Changing a nanobody against a bacterial toxin-antitoxin protein

This site on a bacterial toxin-antitoxin system protein poses a mixed chemical problem. It offers a strand with backbone groups available for hydrogen bonding, a hydrophobic patch, and a cluster of acidic and basic side chains. A binder must cover the greasy surface while giving partners to the polar groups it buries. All structures and outcomes here come from computation, and none from experiment.

Target sequence: MRTIFAEYNPQCNSIDVYTSAGYMLRIDCWEAEKDLKITPGSDCALNTLAIDEPLEYARLYLDGNLQMWVDAEDSLEL

Starting nanobody: QVQLVESGGGLVQAGGSLRLSCAVSGRTDSTKSMGWFRQAPGKEREFVAGIDWSGDPTYVADSAKGRFTISRDNAKNSVYLQMDSLKPEDTALYYCAAARYSIIGTNVADSFFQYWGQGTQVTVSS

A model of the two together, with the target as the first chain:
Amino acid sequence: MRTIFAEYNPQCNSIDVYTSAGYMLRIDCWEAEKDLKITPGSDCALNTLAIDEPLEYARLYLDGNLQMWVDAEDSLEL
Amino acid sequence: QVQLVESGGGLVQAGGSLRLSCAVSGRTDSTKSMGWFRQAPGKEREFVAGIDWSGDPTYVADSAKGRFTISRDNAKNSVYLQMDSLKPEDTALYYCAAARYSIIGTNVADSFFQYWGQGTQVTVSS
Repeated sequence: MRTIFAEYNPQCNSIDVYTSAGYMLRIDCWEAEKDLKITPGSDCALNTLAIDEPLEYARLYLDGNLQMWVDAEDSLEL
Repeated sequence: QVQLVESGGGLVQAGGSLRLSCAVSGRTDSTKSMGWFRQAPGKEREFVAGIDWSGDPTYVADSAKGRFTISRDNAKNSVYLQMDSLKPEDTALYYCAAARYSIIGTNVADSFFQYWGQGTQVTVSS
């Protein structure tokens, strides 16, 4: 399967991923983020990622790397 | 964790019917989509049917359309596959699967499902 396109859906607070096989994945951002260990800084960065780079958000989530991404964002703060 | 246990497989003559059941236990809030897949000897595992957490909509592969019906009973934490008008080419190991997100459509790759049962054998004699 190849991802063709992803977009943030503000009505559902989701990342909608459209595939070349003709099906769609709907990733609920609330469910994706509910168990993350996050700070106000990395929460802001994650919201920006979802809105501005939904395909990258989806790749991180589907690969199981969203917490690692959040941890990296937090490690840049002093 | 989510645990999935299939039952209801067996030997049936062509034209017959079977009803597969999948019992879901553990973190049932992690089962946004459920599906049935099948794998015949020497073939890739393929999508058969899918259902949303709300029980609607449902999706059925073209090879099974009109013959198979998927349903979900959230009170019993169970998913069912009603298989009618069975053909020898339906012979396969049938798996129940669950995904953490909603999946809209048919022919979904098995890699998008995180939780799997052990499989139940369905054999359709000619």

Numbering runs sequentially along each chain, without an antibody scheme, and residues belong to the binder unless marked as the target's. At the start, CDR3 lies along the target's strand around M24 and R26, while CDR1 faces the target's E31, K34 and D35. Each variant is built on the running best, initially this design.

Variant 1. K32→V/V108→E, compared with the running best, is predicted to reduce affinity sharply. K32 in CDR1 rests against target E31, and V108 in CDR3 against target Y23. The variant has no reliable placement, so its new contacts are unknown. Removing a positive charge beside a glutamate could hurt, as could pressing a carboxylate against an aromatic ring. The starting design stays.

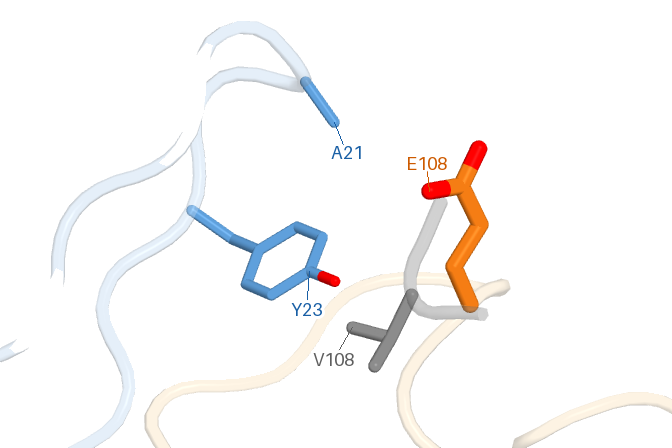
V108→E beside target A21 and Y23, with the old side chain gray, the new one orange and target residues blue. Only one of the repeated predictions is pictured each time, with dashes for its possible hydrogen bonds; some don't hold up in repeat predictions, and the text doesn't count them.

Variant 2. When you put S102→T/I103→P into CDR3, predicted affinity falls steeply. S102 makes a main-chain hydrogen bond with target R26, and I103 leans on target L25. No trustworthy pose emerges afterwards. Proline restricts the backbone and threonine adds a branch close to it, so either might disturb the strand pairing. Both are dropped.

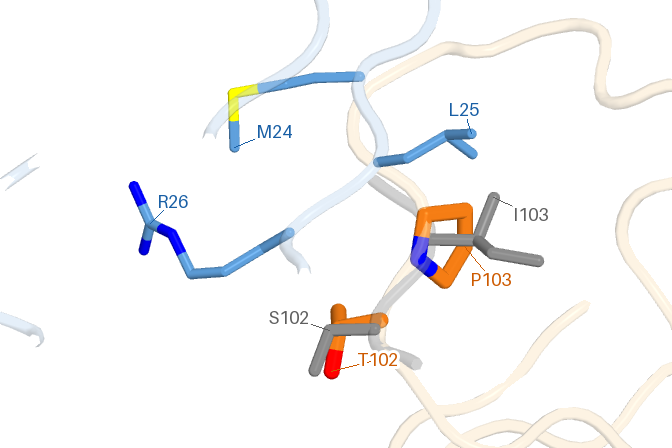
S102→T/I103→P laid onto the earlier design's pose, with target M24, L25 and R26.

Variant 3. Incorporating Y101→W is expected to reduce affinity greatly. This CDR3 tyrosine nestles among the target's L25, I27, Y61 and L62, while the tryptophan variant cannot be placed with confidence. The larger indole may not fit there, and it also gives up the tyrosine hydroxyl. Y101 remains.

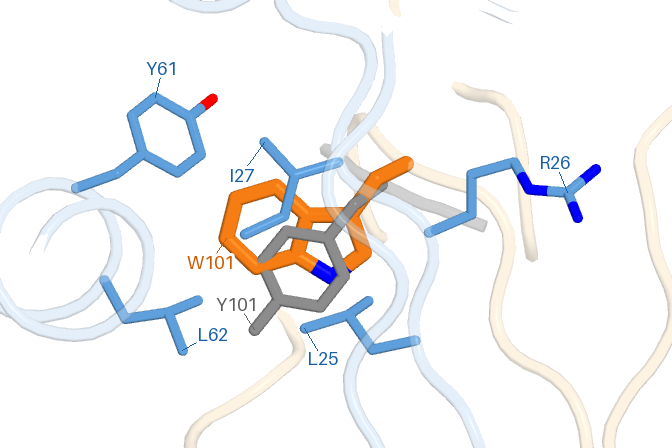
Y101→W with target L25, R26, I27, Y61 and L62.

Variant 4. The S102→D variant is predicted to bind much less tightly than the running best, and its position on the target is uncertain. An aspartate near target R26 looks attractive, but the existing hydrogen bond joins the two backbones, and proximity does not guarantee a salt bridge. The carboxylate may shed water without finding a partner. Serine stays.

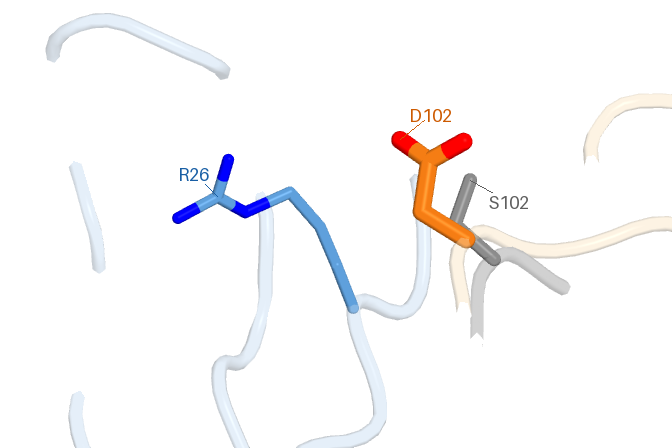
S102→D beside target R26.

Variant 5. G105→D likely makes the binder far looser. G105 in CDR3 only grazes target Y23, and the variant finds no dependable pose, so contacts explain little. Glycine permits backbone angles and close approaches that other residues find difficult, and this loop may need that freedom. The change is discarded.

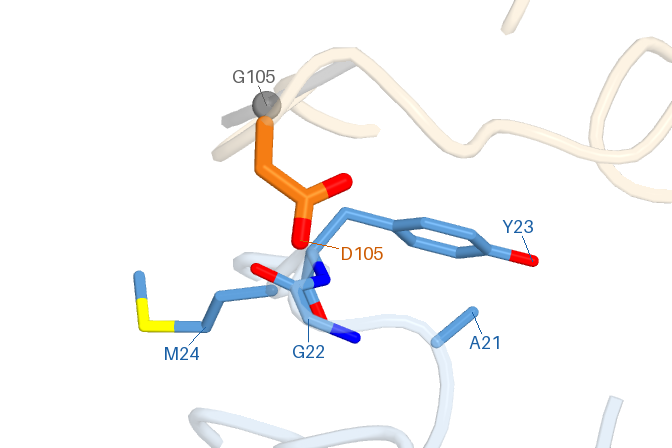
G105→D laid onto the earlier design's pose, with target A21, G22, Y23 and M24.

Variant 6. K32→Y, compared with the running best, is predicted to enhance affinity. Where lysine simply lies against target E31, tyrosine keeps that contact and also reaches target D28, touching it and forming a hydrogen bond. Nearby, S30 gains hydrogen bonds to target E31 and K34. A rigid ring with a polar tip seems to seat CDR1 better, so position 32 need not be positive. This becomes the running best.

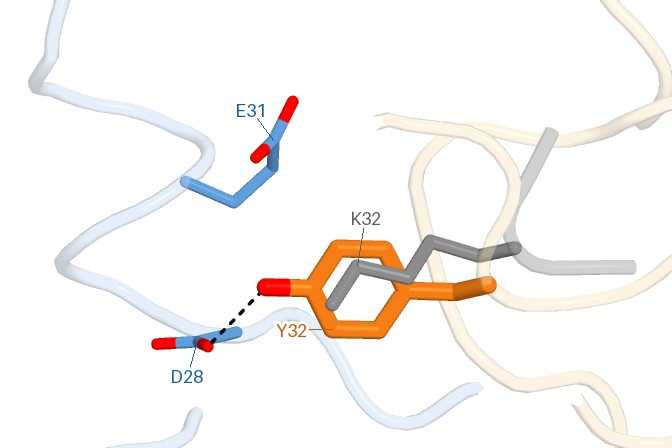
K32→Y with target D28 and E31.

Variant 7. When you put F112→W into CDR3, modelled affinity drops heavily. Phenylalanine here contacts the target's M1, Y23 and L25, whereas tryptophan leaves the complex without a credible arrangement. The space may be too small for a double ring, however well its hydrophobicity suits the patch. The change is not kept.

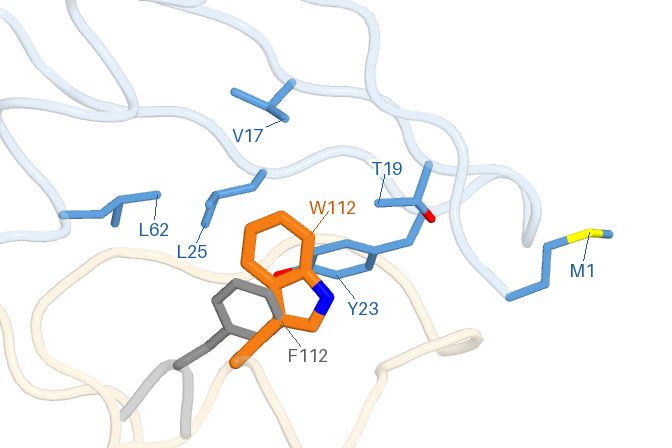
F112→W with target M1, V17, T19, Y23, L25 and L62.

Variant 8. Incorporating S30→E/I103→V is expected to reduce affinity severely. S30 hydrogen-bonds to target E31 and K34, and I103 covers target L25; the variant cannot be positioned reliably. Glutamate could attract that lysine but repel the target's glutamate, while valine offers the leucine less surface. Their effects cannot be separated, and neither goes forward.

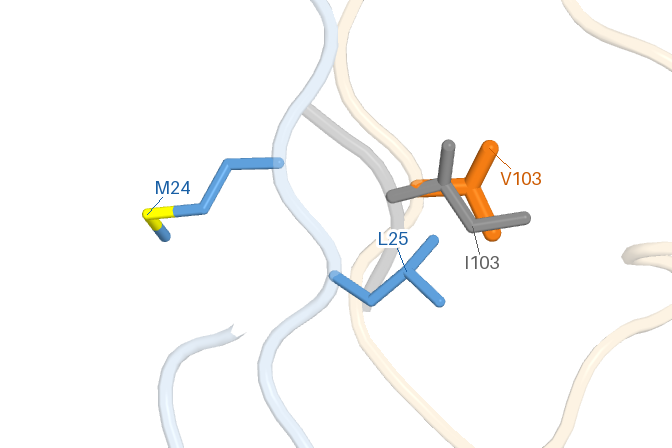
I103→V laid onto the earlier design's pose, with target M24 and L25.

Variant 9. The D29→Y variant is predicted to bind far less tightly than the running best. In CDR1, a salt bridge to target K34 gives way to a glancing touch on target E31. S30 loses its bond to that lysine, and Y101 loses contact with target Y61. R100 gains hydrogen bonds with target Y61, and R27 escapes the like charge of target K34, but these apparently do not compensate. The spread of effects suggests that the binder shifts. D29 stays.

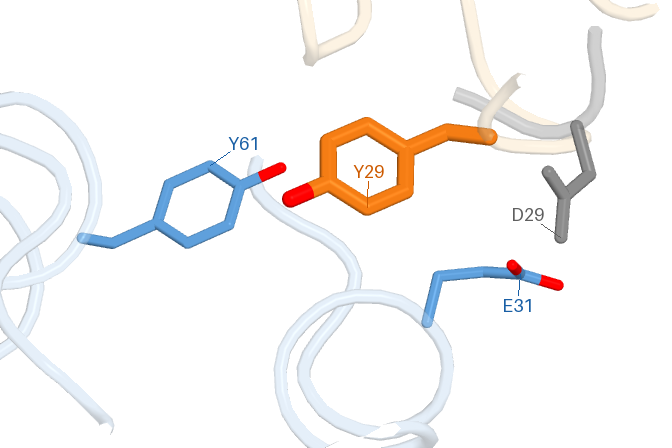
D29→Y with target E31 and Y61, the old binder laid onto the new pose.

Variant 10. I104→F likely makes the binder much tighter. Both residues hydrogen-bond to target M24 through the backbone and rest against it, but phenylalanine also reaches target R26. An aromatic face suits a flexible methionine and the long, flat-ended side chain of arginine, so the extra coverage plausibly explains the gain. F104 joins Y32 in the running best.

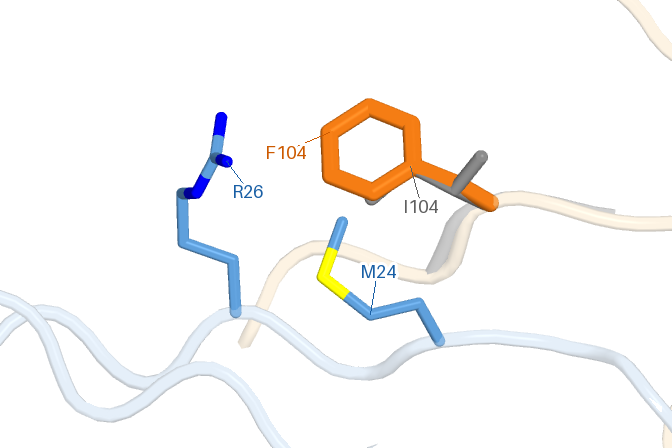
I104→F with target M24 and R26.

Variant 11. T31→I/F112→V, compared with the running best, is predicted to enhance affinity. Position 31 in CDR1 makes no lasting target contact before or after. V112 keeps the contacts with target Y23 and L25 but gives up target M1, so the contacts do not explain the gain. A smaller residue at 112 might relieve crowding, or isoleucine might steady CDR1. Neither can be credited alone, and both are carried forward.

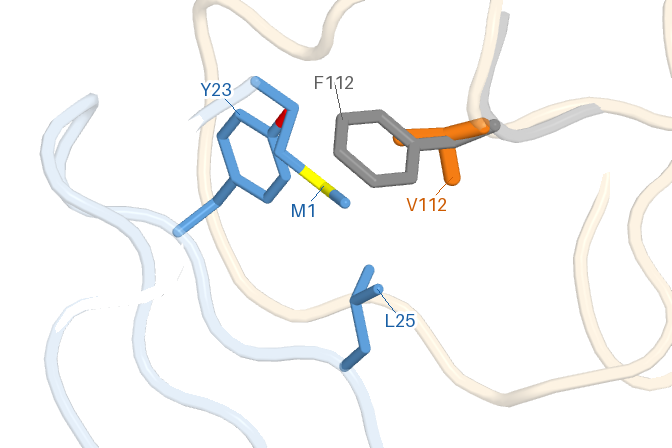
F112→V with target M1, Y23 and L25.

Variant 12. When you put F104→V into the binder, predicted affinity falls a long way. Valine preserves the backbone bond and the contact with target M24 but no longer reaches target R26. Target E31 also loses its hydrogen bond from S30 and a salt bridge that R100 makes in the running best. As with isoleucine, a branched aliphatic side chain seems to cover too little here. F104 stays.

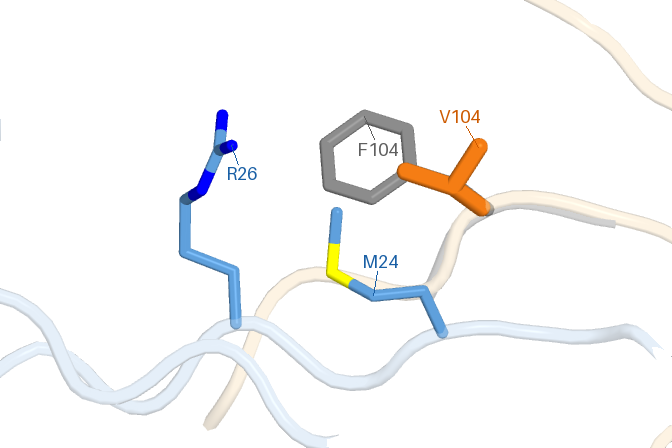
F104→V with target M24 and R26.

Variant 13. Incorporating Y101→F/V108→A is expected to reduce affinity substantially. F101 touches the same target residues as tyrosine (L25, I27, Y61 and L62), and A108 still meets target Y23, yet the salt bridge from R100 to target E31 disappears. Losing the hydroxyl or thinning the contact at 108 might let CDR3 settle differently. Neither change is adopted.

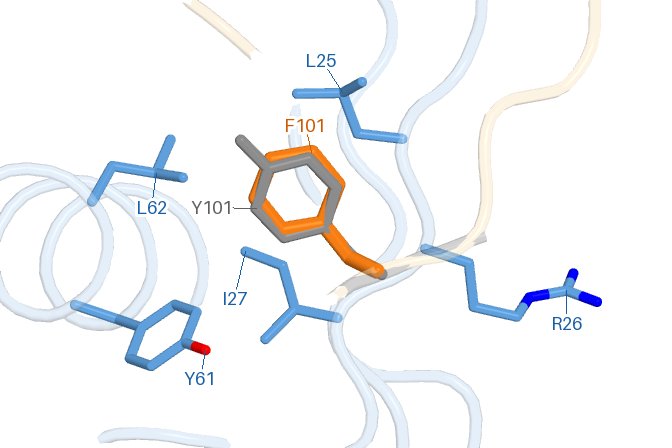
Y101→F with target L25, R26, I27, Y61 and L62.

Variant 14. The S30→N/Y101→F variant is predicted to bind much less tightly than the running best. Asparagine merely brushes target E31, where serine hydrogen-bonds to both target E31 and K34. F101 retains its hydrophobic neighbours, but R100 again loses its salt bridge. The longer amide may miss a geometry that suits a short hydroxyl, although the share of each change is unknown. Both are set aside.

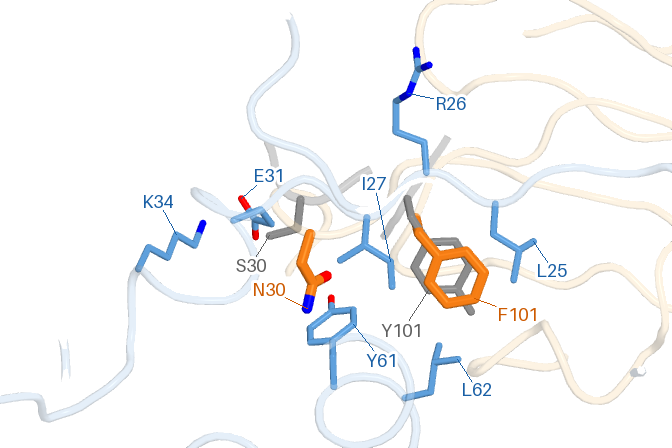
S30→N/Y101→F with target L25, R26, I27, E31, K34, Y61 and L62.

Variant 15. N107→R likely makes the binder neither tighter nor looser. Asparagine and arginine alike only skim target A21 and Y23. This CDR3 position probably faces enough solvent to accept a long, charged side chain without using it. The running best keeps N107.

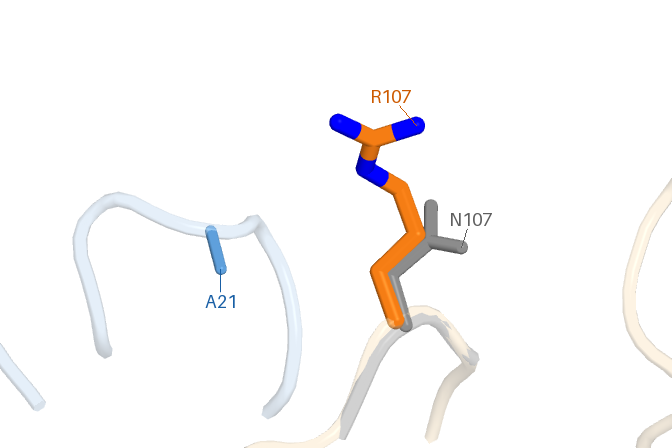
N107→R beside target A21.

Variant 16. S102→F/T106→N, compared with the running best, is predicted to reduce affinity. F102 keeps the backbone bond to target R26 and adds side-chain contact with it, while position 106 stays at the fringe of target Y23. S30, however, loses its hydrogen bond to target E31. Extra bulk may nudge the binder out of place, though the change at 106 could also be responsible. Neither is retained.

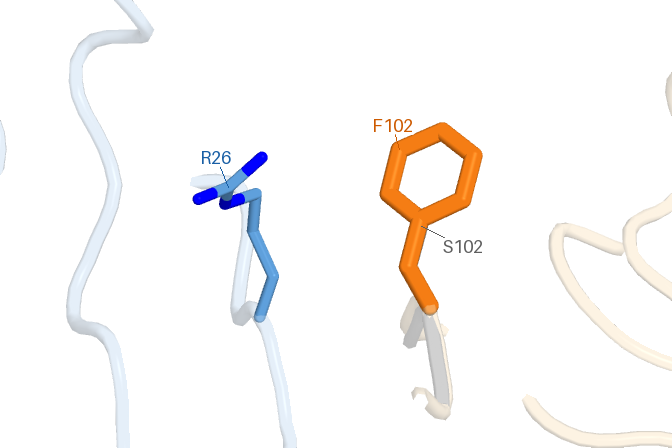
S102→F beside target R26.

Variant 17. When you put Y101→F/F104→I into the binder, modelled affinity falls sharply. F101 keeps the hydrophobic contacts of tyrosine, and I104 holds target M24 but loses target R26. The bond from S30 to target K34 goes, as does the salt bridge from R100 to target E31. Undoing the change from variant 10 could account for much of the loss. That salt bridge is missing from every F101 variant, but F101 is never tested alone. The running best stands.

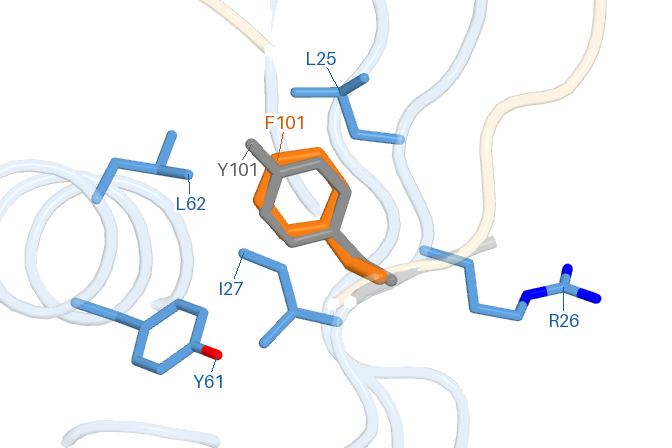
Y101→F with target L25, R26, I27, Y61 and L62.

The overall best is variant 11, which carries T31→I/K32→Y/I104→F/F112→V. It has a confidently modelled interface and is predicted to bind far more tightly than the starting design.

Final nanobody: QVQLVESGGGLVQAGGSLRLSCAVSGRTDSIYSMGWFRQAPGKEREFVAGIDWSGDPTYVADSAKGRFTISRDNAKNSVYLQMDSLKPEDTALYYCAAARYSIFGTNVADSVFQYWGQGTQVTVSS

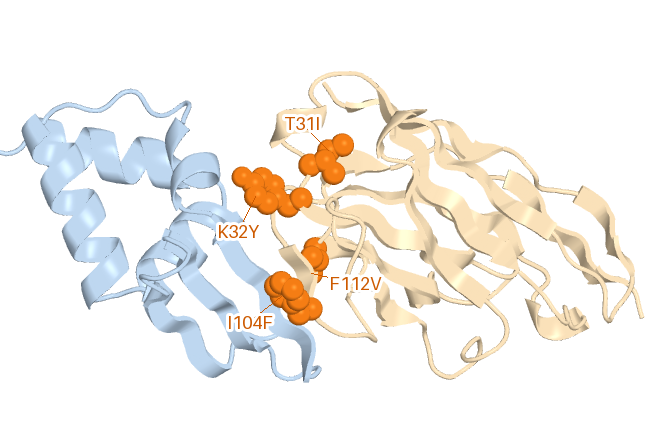
The final complex, with the target pale blue, the binder pale orange and side chains that differ from the start as orange spheres.

The predictions favor a CDR3 that pairs with the target's strand, through the backbones of S102 and F104 to target R26 and M24, with the backbone of A109 bonding to target Y23. They favor an aromatic ring at 104 spanning target M24 and R26, tyrosine at 101 among target L25, I27, Y61 and L62, and modest hydrophobic side chains at 103, 108 and 112 over target Y23 and L25. Serine at 102 and glycine at 105 are best left alone, while 107 tolerates arginine.

At the charged cluster, the predictions favor well-placed polar groups: tyrosine at 32 for target D28, serine at 30 for target E31 and K34, and arginine at 100 for target E31. They also favor aspartate over tyrosine at 29, although its salt bridge is not evident in the final model. They disfavor tryptophan at 101 or 112, aspartate at 102 or 105, and valine or isoleucine at 104. Proline at 103, glutamate at 30 or 108, and phenylalanine at 101 also call for caution, though each appears only alongside another change.